The binder covers a patch of a two-component system response regulator where a helix bearing leucines, a methionine and charged side chains lies beside a loop and the start of another helix.

Target sequence: MSGAKYIEGDVRIKTIFIAEDDRDLQRLYELLLGMSGFQVLSIANNGEEAIKMFRSFAEKPDIIILDYRMPIKNGLDALKEILQIDHNSRVIFASADKTIKDEVYSNGAMGFLDKPFTHQRLITTLNKCLDAGKLLHS

Starting minibinder sequence: NSQEKQERKLKKVKKMGLKILRENGLPEKPFKDFFDKRYKEAKNAGDFRLLSLSELKYVLSALVPDEKQDAHEEIRKKFKEIEKQ

Predicted starting complex, target first:
């Protein structure tokens, strides 16, 4: 269910949607995000599934993490479609290939997570995107 | 055999990973719980290859802060040694 349903005390739990086809990385995301009190809303296995799931969410996730290389529809194509659906979506790209960084930012990505990443870098990147959203929202 | 080799490698990784975390003042529980769950799943499935050394290296490395470079180097070295066995 959406993050709004899991408010604990005065603190709202932030929700993360992930598109990642590698099951080892899916488990890593669940471990690291859970350690820091984020809720993994769902994990899509490819770009096409990501778009289908994204359209179906009653509340959009607070942050979307997209892998670049996925079967069927890659992360860049998924980014473009997500932003067409919701221009305010906060999308972070995760990739081992730094050469795509300029391309994903020019297409509206808000952050870039260089693989491999630590728990520290994941959380720092998420918080930067959440803080930037606060400035825009006000 | 290949299952026994993988199981021995997994046990070495568990001991090494917990030691590195402990020596660096880092919580052991996240790695221990992750390992134990995945190990049990692989054992129940009868295939220890379902829990790869690369997955464990990724998880262990992710739990060590970037500034602890000696620990990251030790992780790389120890995994390379265990993978060669």
């Amino acid at each position: 269910m959406s993050g709004a349903k899991y408010i604990e005390g005065d603190v709202r739990i932030k929700t993360i949607f992930i598109a990642e086809d590698d099951r080892d990385l899916q488990r890593l995301y669940e471990l690291l995000l859970g350690m820091s009190g984020f809720q993994v809303l769902s994990i899509a296995n490819n770009g096409e599934e990501a778009i289908k799931m994204f359209r179906s969410f009653a509340e959009k996730p607070d942050i979307i993490i997209l892998d670049y290389r996925m079967p069927i529809k890659n992360g860049l194509d998924a980014l473009k479609e997500i932003l067409q659906i919701d221009h305010n979506s906060r999308v972070i790209f995760a990739s081992a290939d730094k050469t795509i960084k300029d391309e994903v930012y020019s297409n509206g990505a808000m952050g870039f997570l260089d693989k491999p990443f630590t728990h520290q870098r994941l959380i720092t990147t998420l918080n930067k995107c959440l803080d930037a959203g606060k400035l825009l929202h006000s | 055999n290949s299952q026994e080799k993988q199981e021995r490698k997994l046990k070495k990784v568990k001991k090494m990973g917990l030691k590195i975390l402990r020596e660096n003042g880092l919580p052991e529980k996240p790695f221990k719980d992750f390992f134990d769950k995945r190990y049990k799943e692989a054992k129940n499935a009868g295939d220890f290859r379902l829990l790869s050394l690369s997955e464990l290296k990724y998880v262990l490395s992710a739990l060590v802060p970037d500034e602890k470079q000696d620990a990251h180097e030790e992780i790389r070295k120890k995994f390379k040694e265990i993978e060669k066995q």

All structures and binding outcomes here come from computational prediction, not measurement. Every substitution is made in the binder, and each design is compared with the incumbent, the best design so far.

## Positions 55 and 67

What follows from changing glutamate 55 to glycine and glutamate 67 to arginine? The design ranks far worse. In the binder's third helix, Glu55 forms a salt bridge with the target's Arg27 and rests against its Asp24, whereas glycine only grazes Asp24. Loop residue 67 loses a marginal contact with the target's Gln120. New salt bridges form elsewhere, apparently without compensating.

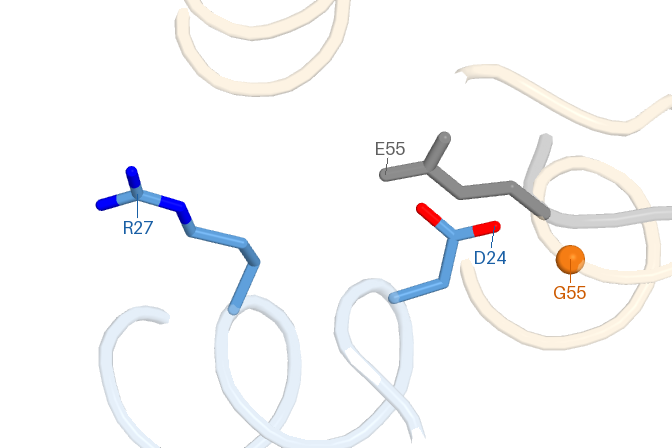
Glutamate 55 to glycine near Asp24 and Arg27, with the old side chain gray, the new one orange and target residues blue. Here and below, any dashes link polar atoms that lie close in one sampled model; the description keeps to bonds found in a majority of the models.

## Histidine and tryptophan

How do glutamate 55 to histidine and tyrosine 58 to tryptophan fare? The modelled interface deteriorates sharply. His55 hydrogen-bonds to the target's Asp24 but loses the Arg27 bridge. Trp58 keeps tyrosine's contacts with the target's Leu25, Leu28 and Pro116 and also reaches Lys115 and Phe117. Meanwhile, the binder's Asp66 loses its bridge to the target's Arg121.

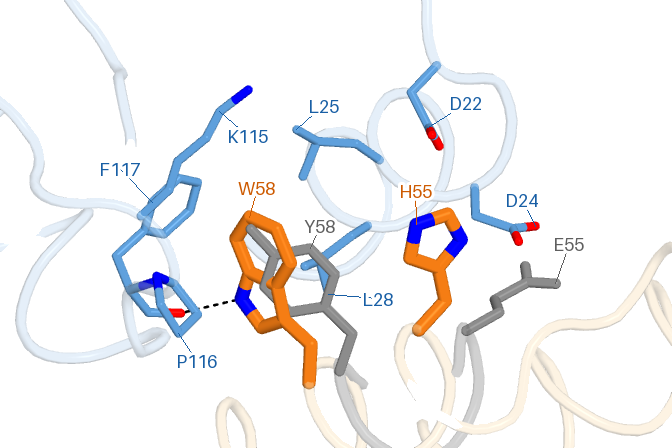
Glutamate 55 to histidine and tyrosine 58 to tryptophan, near Asp24, Leu25, Leu28 and Phe117.

## Tyrosine and alanine

What about glutamate 55 to tyrosine with glutamate 67 to alanine? The pair is predicted to diminish binding greatly. The model cannot place this binder reliably, so its contacts are unknown, but tyrosine lacks the charge that pairs with the target's Arg27.

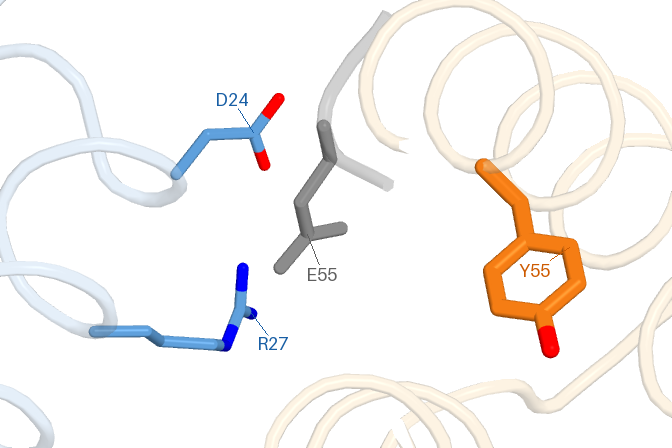
Glutamate 55 to tyrosine, overlaid on the incumbent's pose near Asp24 and Arg27.

## Aspartate and proline

Does the third helix accept glutamate 55 to aspartate and valine 59 to proline? This design ranks much worse, with no dependable placement. Aspartate keeps the charge but shortens its reach. Val59 only brushes the target's Leu28 and Leu31, yet proline tends to disrupt helices, so either substitution could be responsible.

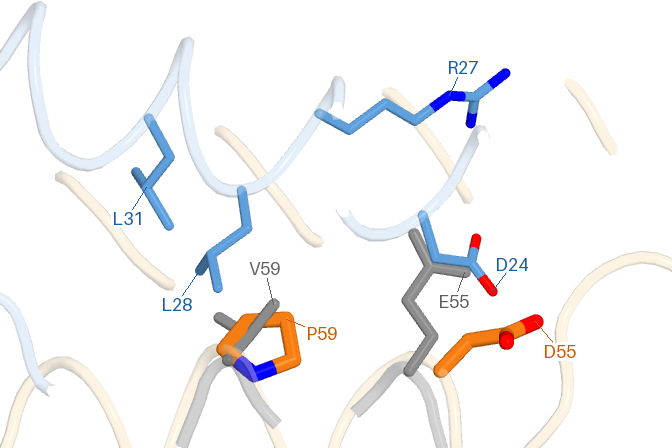
Glutamate 55 to aspartate and valine 59 to proline, near Asp24, Arg27, Leu28 and Leu31.

## An isomer at 63

Does leucine 63 to isoleucine matter? It is predicted to be strongly deleterious, leaving the binder's position uncertain. Leu63, in the third helix, lies against the target's Met35. Isoleucine is similarly hydrophobic but branches nearer the backbone, which suggests that shape matters here.

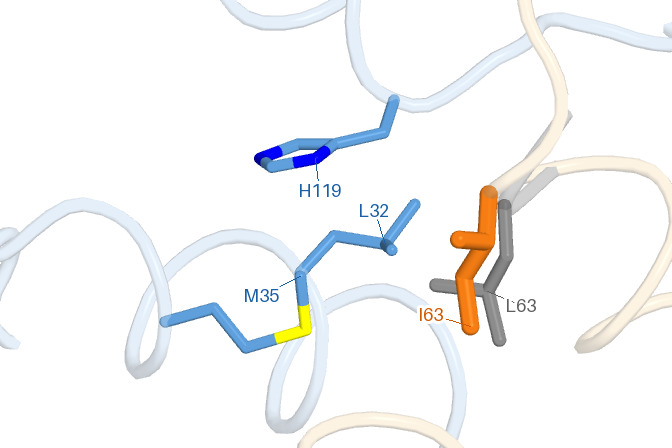
Leucine 63 to isoleucine, near Leu32, Met35 and His119.

## Position 39

What does tyrosine 39 to phenylalanine do? It is predicted to boost binding, and the design becomes the incumbent. Neither residue at this second-helix position touches the target consistently, so the contacts do not explain the gain.

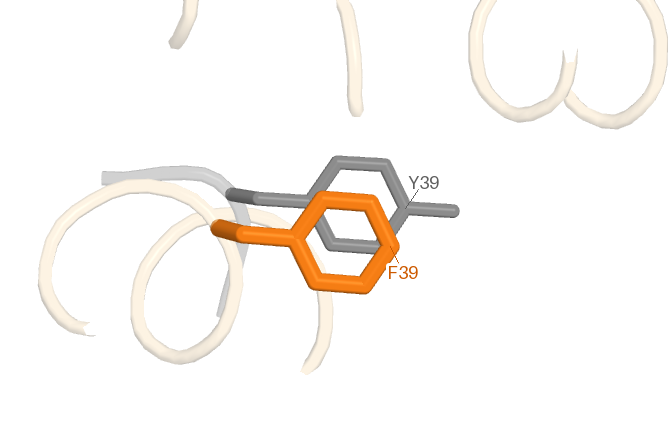
Tyrosine 39 to phenylalanine, with no target residue close enough to draw.

## Phenylalanine at 58

And the same exchange in the third helix, tyrosine 58 to phenylalanine? The design ranks far worse and has no reliable pose. Tyr58 lies against the target's Leu25, Leu28 and Pro116, which should suit phenylalanine too. These contacts do not reveal why removing the hydroxyl costs so much.

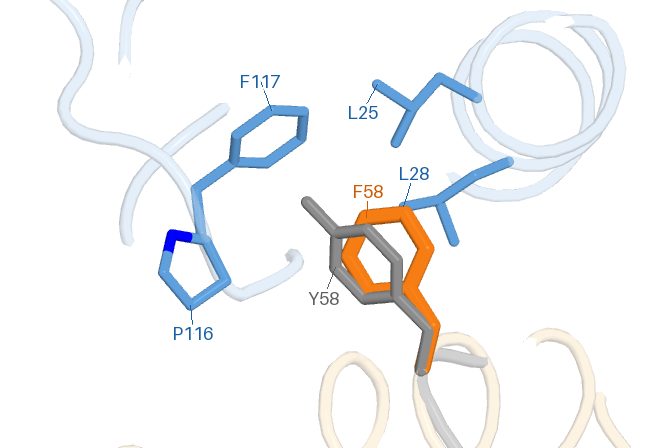
Tyrosine 58 to phenylalanine, overlaid on the incumbent's pose near Leu25, Leu28 and Pro116.

## Positions 17 and 54

How does the interface respond to glycine 17 to alanine and serine 54 to arginine? The modelled interface improves, and both substitutions carry forward. Ser54 has no lasting target contact, whereas Arg54 reaches from the third helix to form salt bridges with the target's Asp22 and Asp24. The binder's Tyr58 trades Leu28 and Pro116 for Asp24, and its Val59 settles against Leu31. The charge pairing is a plausible cause, but Ala17, though away from the target, may also help by steadying the first helix.

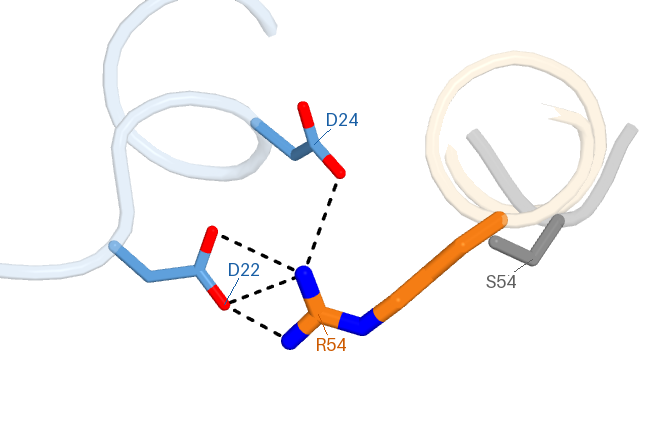
Serine 54 to arginine, near Asp22 and Asp24.

## Positions 38 and 66

What comes of arginine 38 to glutamate with aspartate 66 to asparagine? Together they are predicted to diminish binding severely, and the pose becomes uncertain. The binder's Arg38 sits against the target's like-charged Arg27, so glutamate might seem a natural fit. However, Asp66, in the loop after the third helix, bridges to the target's Arg121, and neutral asparagine cannot. The effects cannot be separated.

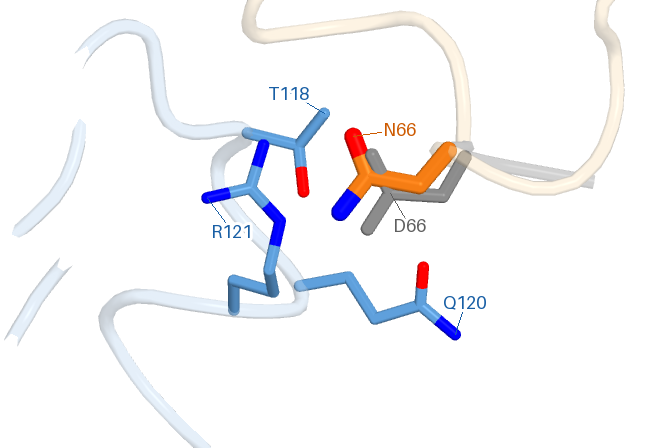
Aspartate 66 to asparagine, overlaid on the incumbent's pose near Thr118, Gln120 and Arg121.

## Glutamine at 63

Is leucine 63 to glutamine tolerated? The design ranks much worse, without a trustworthy placement. A polar amide is probably a poor partner for the target's Met35. Taken with isoleucine, this suggests that the site favors both leucine's shape and its hydrophobicity.

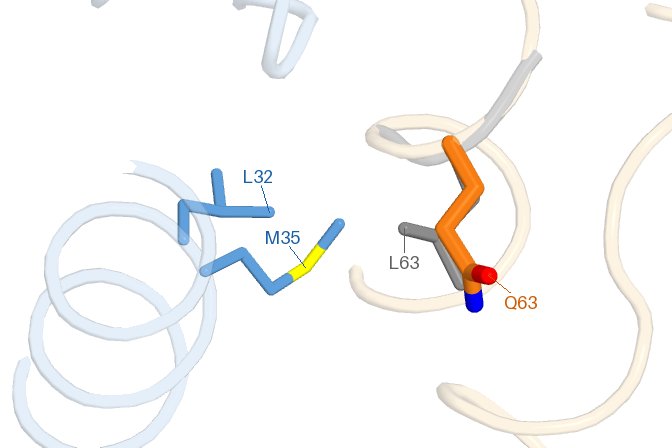
Leucine 63 to glutamine, overlaid on the incumbent's pose near Leu32 and Met35.

## Glycine at 62

What happens with alanine 62 to glycine? The substitution is predicted to be highly deleterious, and no convincing complex emerges. Ala62 nestles against the target's Leu28 and Leu32 while its backbone hydrogen-bonds to that of His119. Glycine removes the methyl group and may also loosen the third helix.

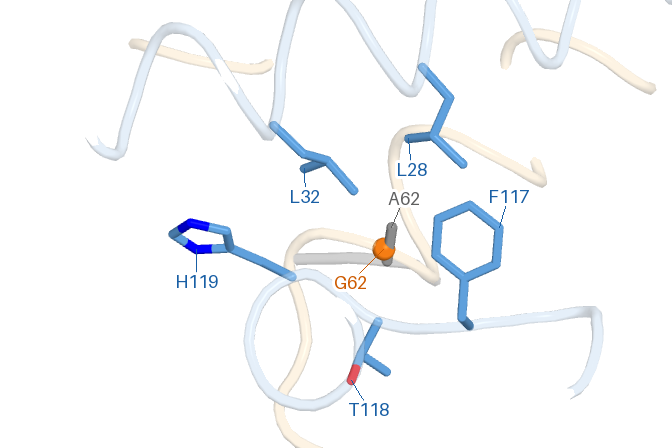
Alanine 62 to glycine, near Leu28, Leu32 and His119.

## Aromatics at 30 and 67

How do proline 30 to tryptophan and glutamate 67 to phenylalanine compare with the incumbent? They rank far worse, with the binder's placement unresolved. Pro30, in the second helix, touches the target's Met35, and tryptophan may be too bulky there. Phenylalanine at the edge of the interface could also contribute.

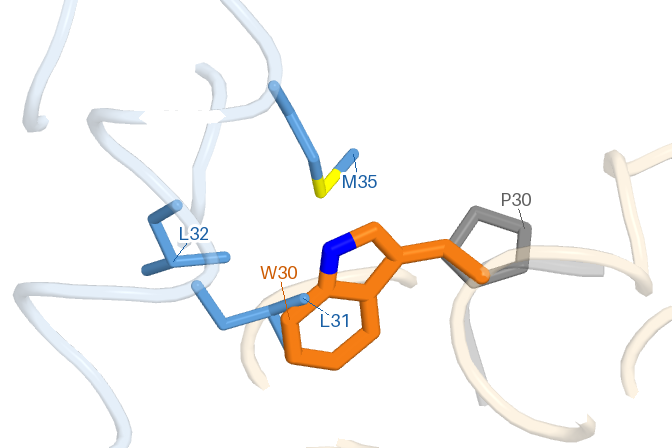
Proline 30 to tryptophan, overlaid on the incumbent's pose near Leu31, Leu32 and Met35.

## Isoleucine and aspartate

What results from alanine 62 to isoleucine and glutamate 67 to aspartate? The modelled interface deteriorates greatly, leaving no credible pose. Isoleucine suits the target's leucines chemically but may not fit alanine's space. The accompanying loop substitution keeps this inference tentative.

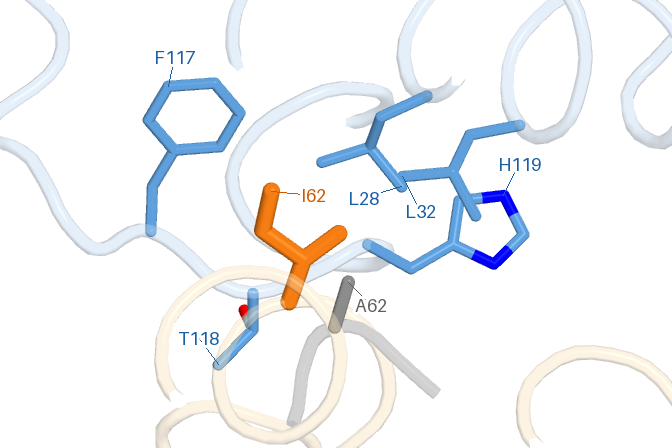
Alanine 62 to isoleucine, near Leu28, Leu32 and His119.

## Histidine at 62

How does alanine 62 to histidine do alone? It ranks far worse, again without a secure placement. A polar ring may crowd the target's Leu28 and Leu32 and prevent the backbones from meeting at His119. With both smaller and larger residues faring poorly, the space appears sized for a methyl group.

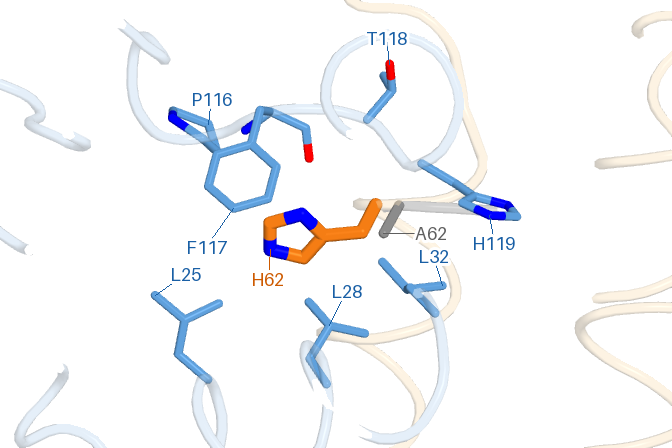
Alanine 62 to histidine, near Leu28, Leu32, Phe117 and His119.

## Isoleucine and serine

What is the effect of glutamate 55 to isoleucine with aspartate 66 to serine? Predicted binding diminishes sharply, and the pose is unreliable. The pair removes the acidic partners of the target's Arg27 and Arg121, and either loss could matter.

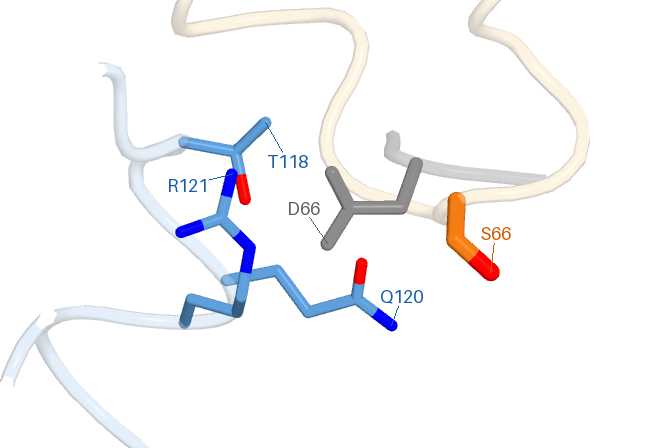
Aspartate 66 to serine, overlaid on the incumbent's pose near Thr118, Gln120 and Arg121.

## Asparagine at 55

Where does glutamate 55 to asparagine rank? It ranks far worse. Asn55 hydrogen-bonds to the target's Asp24 but gives up the Arg27 bridge. The binder's Arg54 loses its bridges to Asp22 and Asp24 as Arg38 takes up Asp24, and its Phe34 leaves Leu31. The disturbance thus spreads well beyond one side chain.

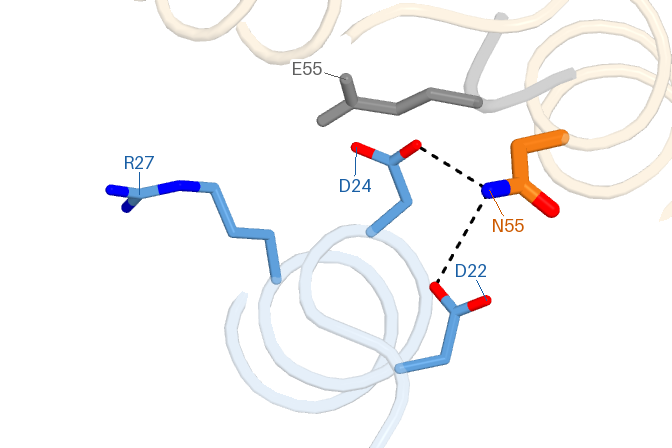
Glutamate 55 to asparagine, near Asp22, Asp24 and Arg27.

## Glutamine at 55

And glutamate 55 to glutamine? It is predicted to be deleterious, though less so than asparagine. Gln55 keeps glutamate's length and hydrogen-bonds to the target's Asp24, but cannot form the Arg27 salt bridge. That bridge seems worth more than relief from the like charge of Asp24.

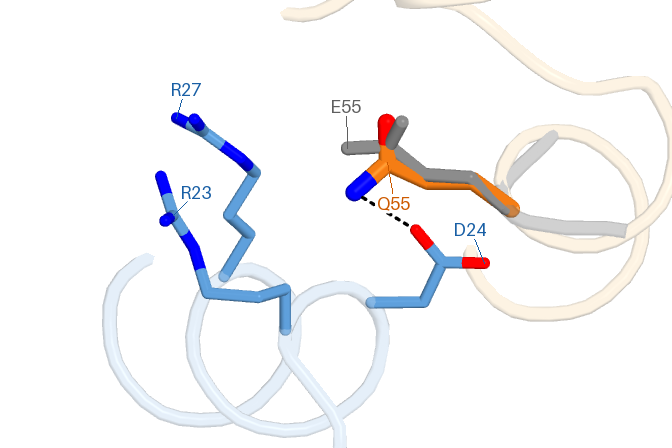
Glutamate 55 to glutamine, near Arg23, Asp24 and Arg27.

## Arginine and methionine

What about glutamate 55 to arginine with tyrosine 58 to methionine? This design ranks much worse and cannot be placed with confidence. Arginine would put a positive charge opposite the target's Arg27, while methionine replaces the ring lying against its Asp24 and Leu25. This design alone cannot distinguish their effects.

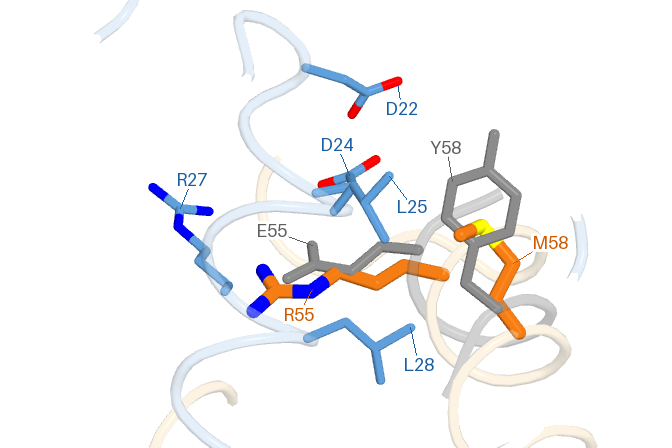
Glutamate 55 to arginine and tyrosine 58 to methionine, near Asp24, Leu25 and Arg27.

## Methionine and glutamate

How does tyrosine 58 to methionine fare with aspartate 66 to glutamate? The pair is predicted to be beneficial, giving a new incumbent. Met58 preserves the contacts with the target's Asp24 and Leu25. The longer Glu66 keeps the Arg121 bridge and now leans on Thr118, although the backbone hydrogen bond to Gln120 is gone. Neither substitution can take sole credit, but methionine's acceptance here points to Arg55 as the previous design's likely problem.

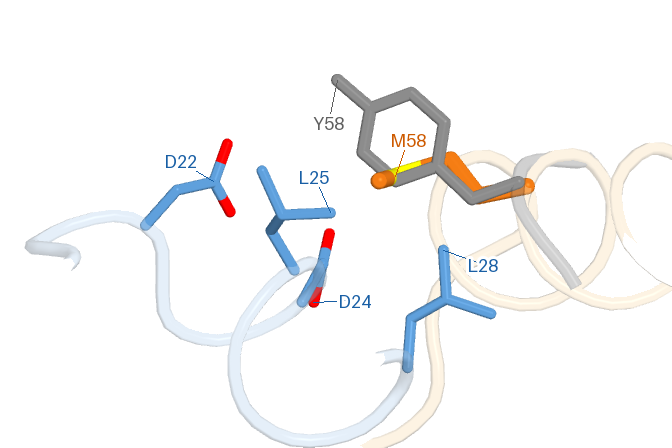
Tyrosine 58 to methionine, near Asp22, Asp24, Leu25 and Leu28.

## What the predictions favor

The best design carries Ala17, Phe39, Arg54, Met58 and Glu66. It ranks far better than the start, with a confidently modelled interface.

Final sequence: NSQEKQERKLKKVKKMALKILRENGLPEKPFKDFFDKRFKEAKNAGDFRLLSLRELKMVLSALVPEEKQDAHEEIRKKFKEIEKQ

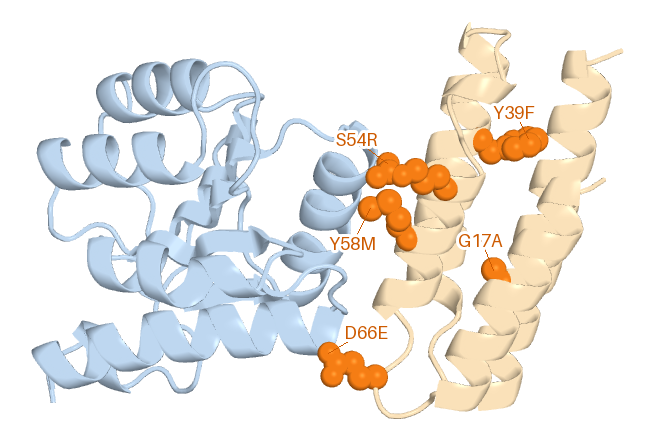
The final complex, with the target pale blue, the binder pale orange and side chains that differ from the start as orange spheres.

The predictions favor a closely fitted hydrophobic center. On the binder, that means alanine at 62 against the target's Leu28 and Leu32, and leucine at 63 against Met35. The binder's Pro30, Phe34 and Val59 complete the cover over Met35, Leu31 and Leu28. Position 58 accepts tyrosine or methionine beside the target's Leu25, while phenylalanine ranks poorly there.

Around this center, they favor complementary charges: glutamate at 55 for the target's Arg27, an acid at 66 for Arg121, and probably arginine at 54 for Asp22 and Asp24. They argue against replacing Glu55, resizing Ala62 or exchanging Leu63, even for its isomer. Less certainly, because these came with other substitutions, they also disfavor a neutral residue at 66, proline at 59 and a bulky ring at 30.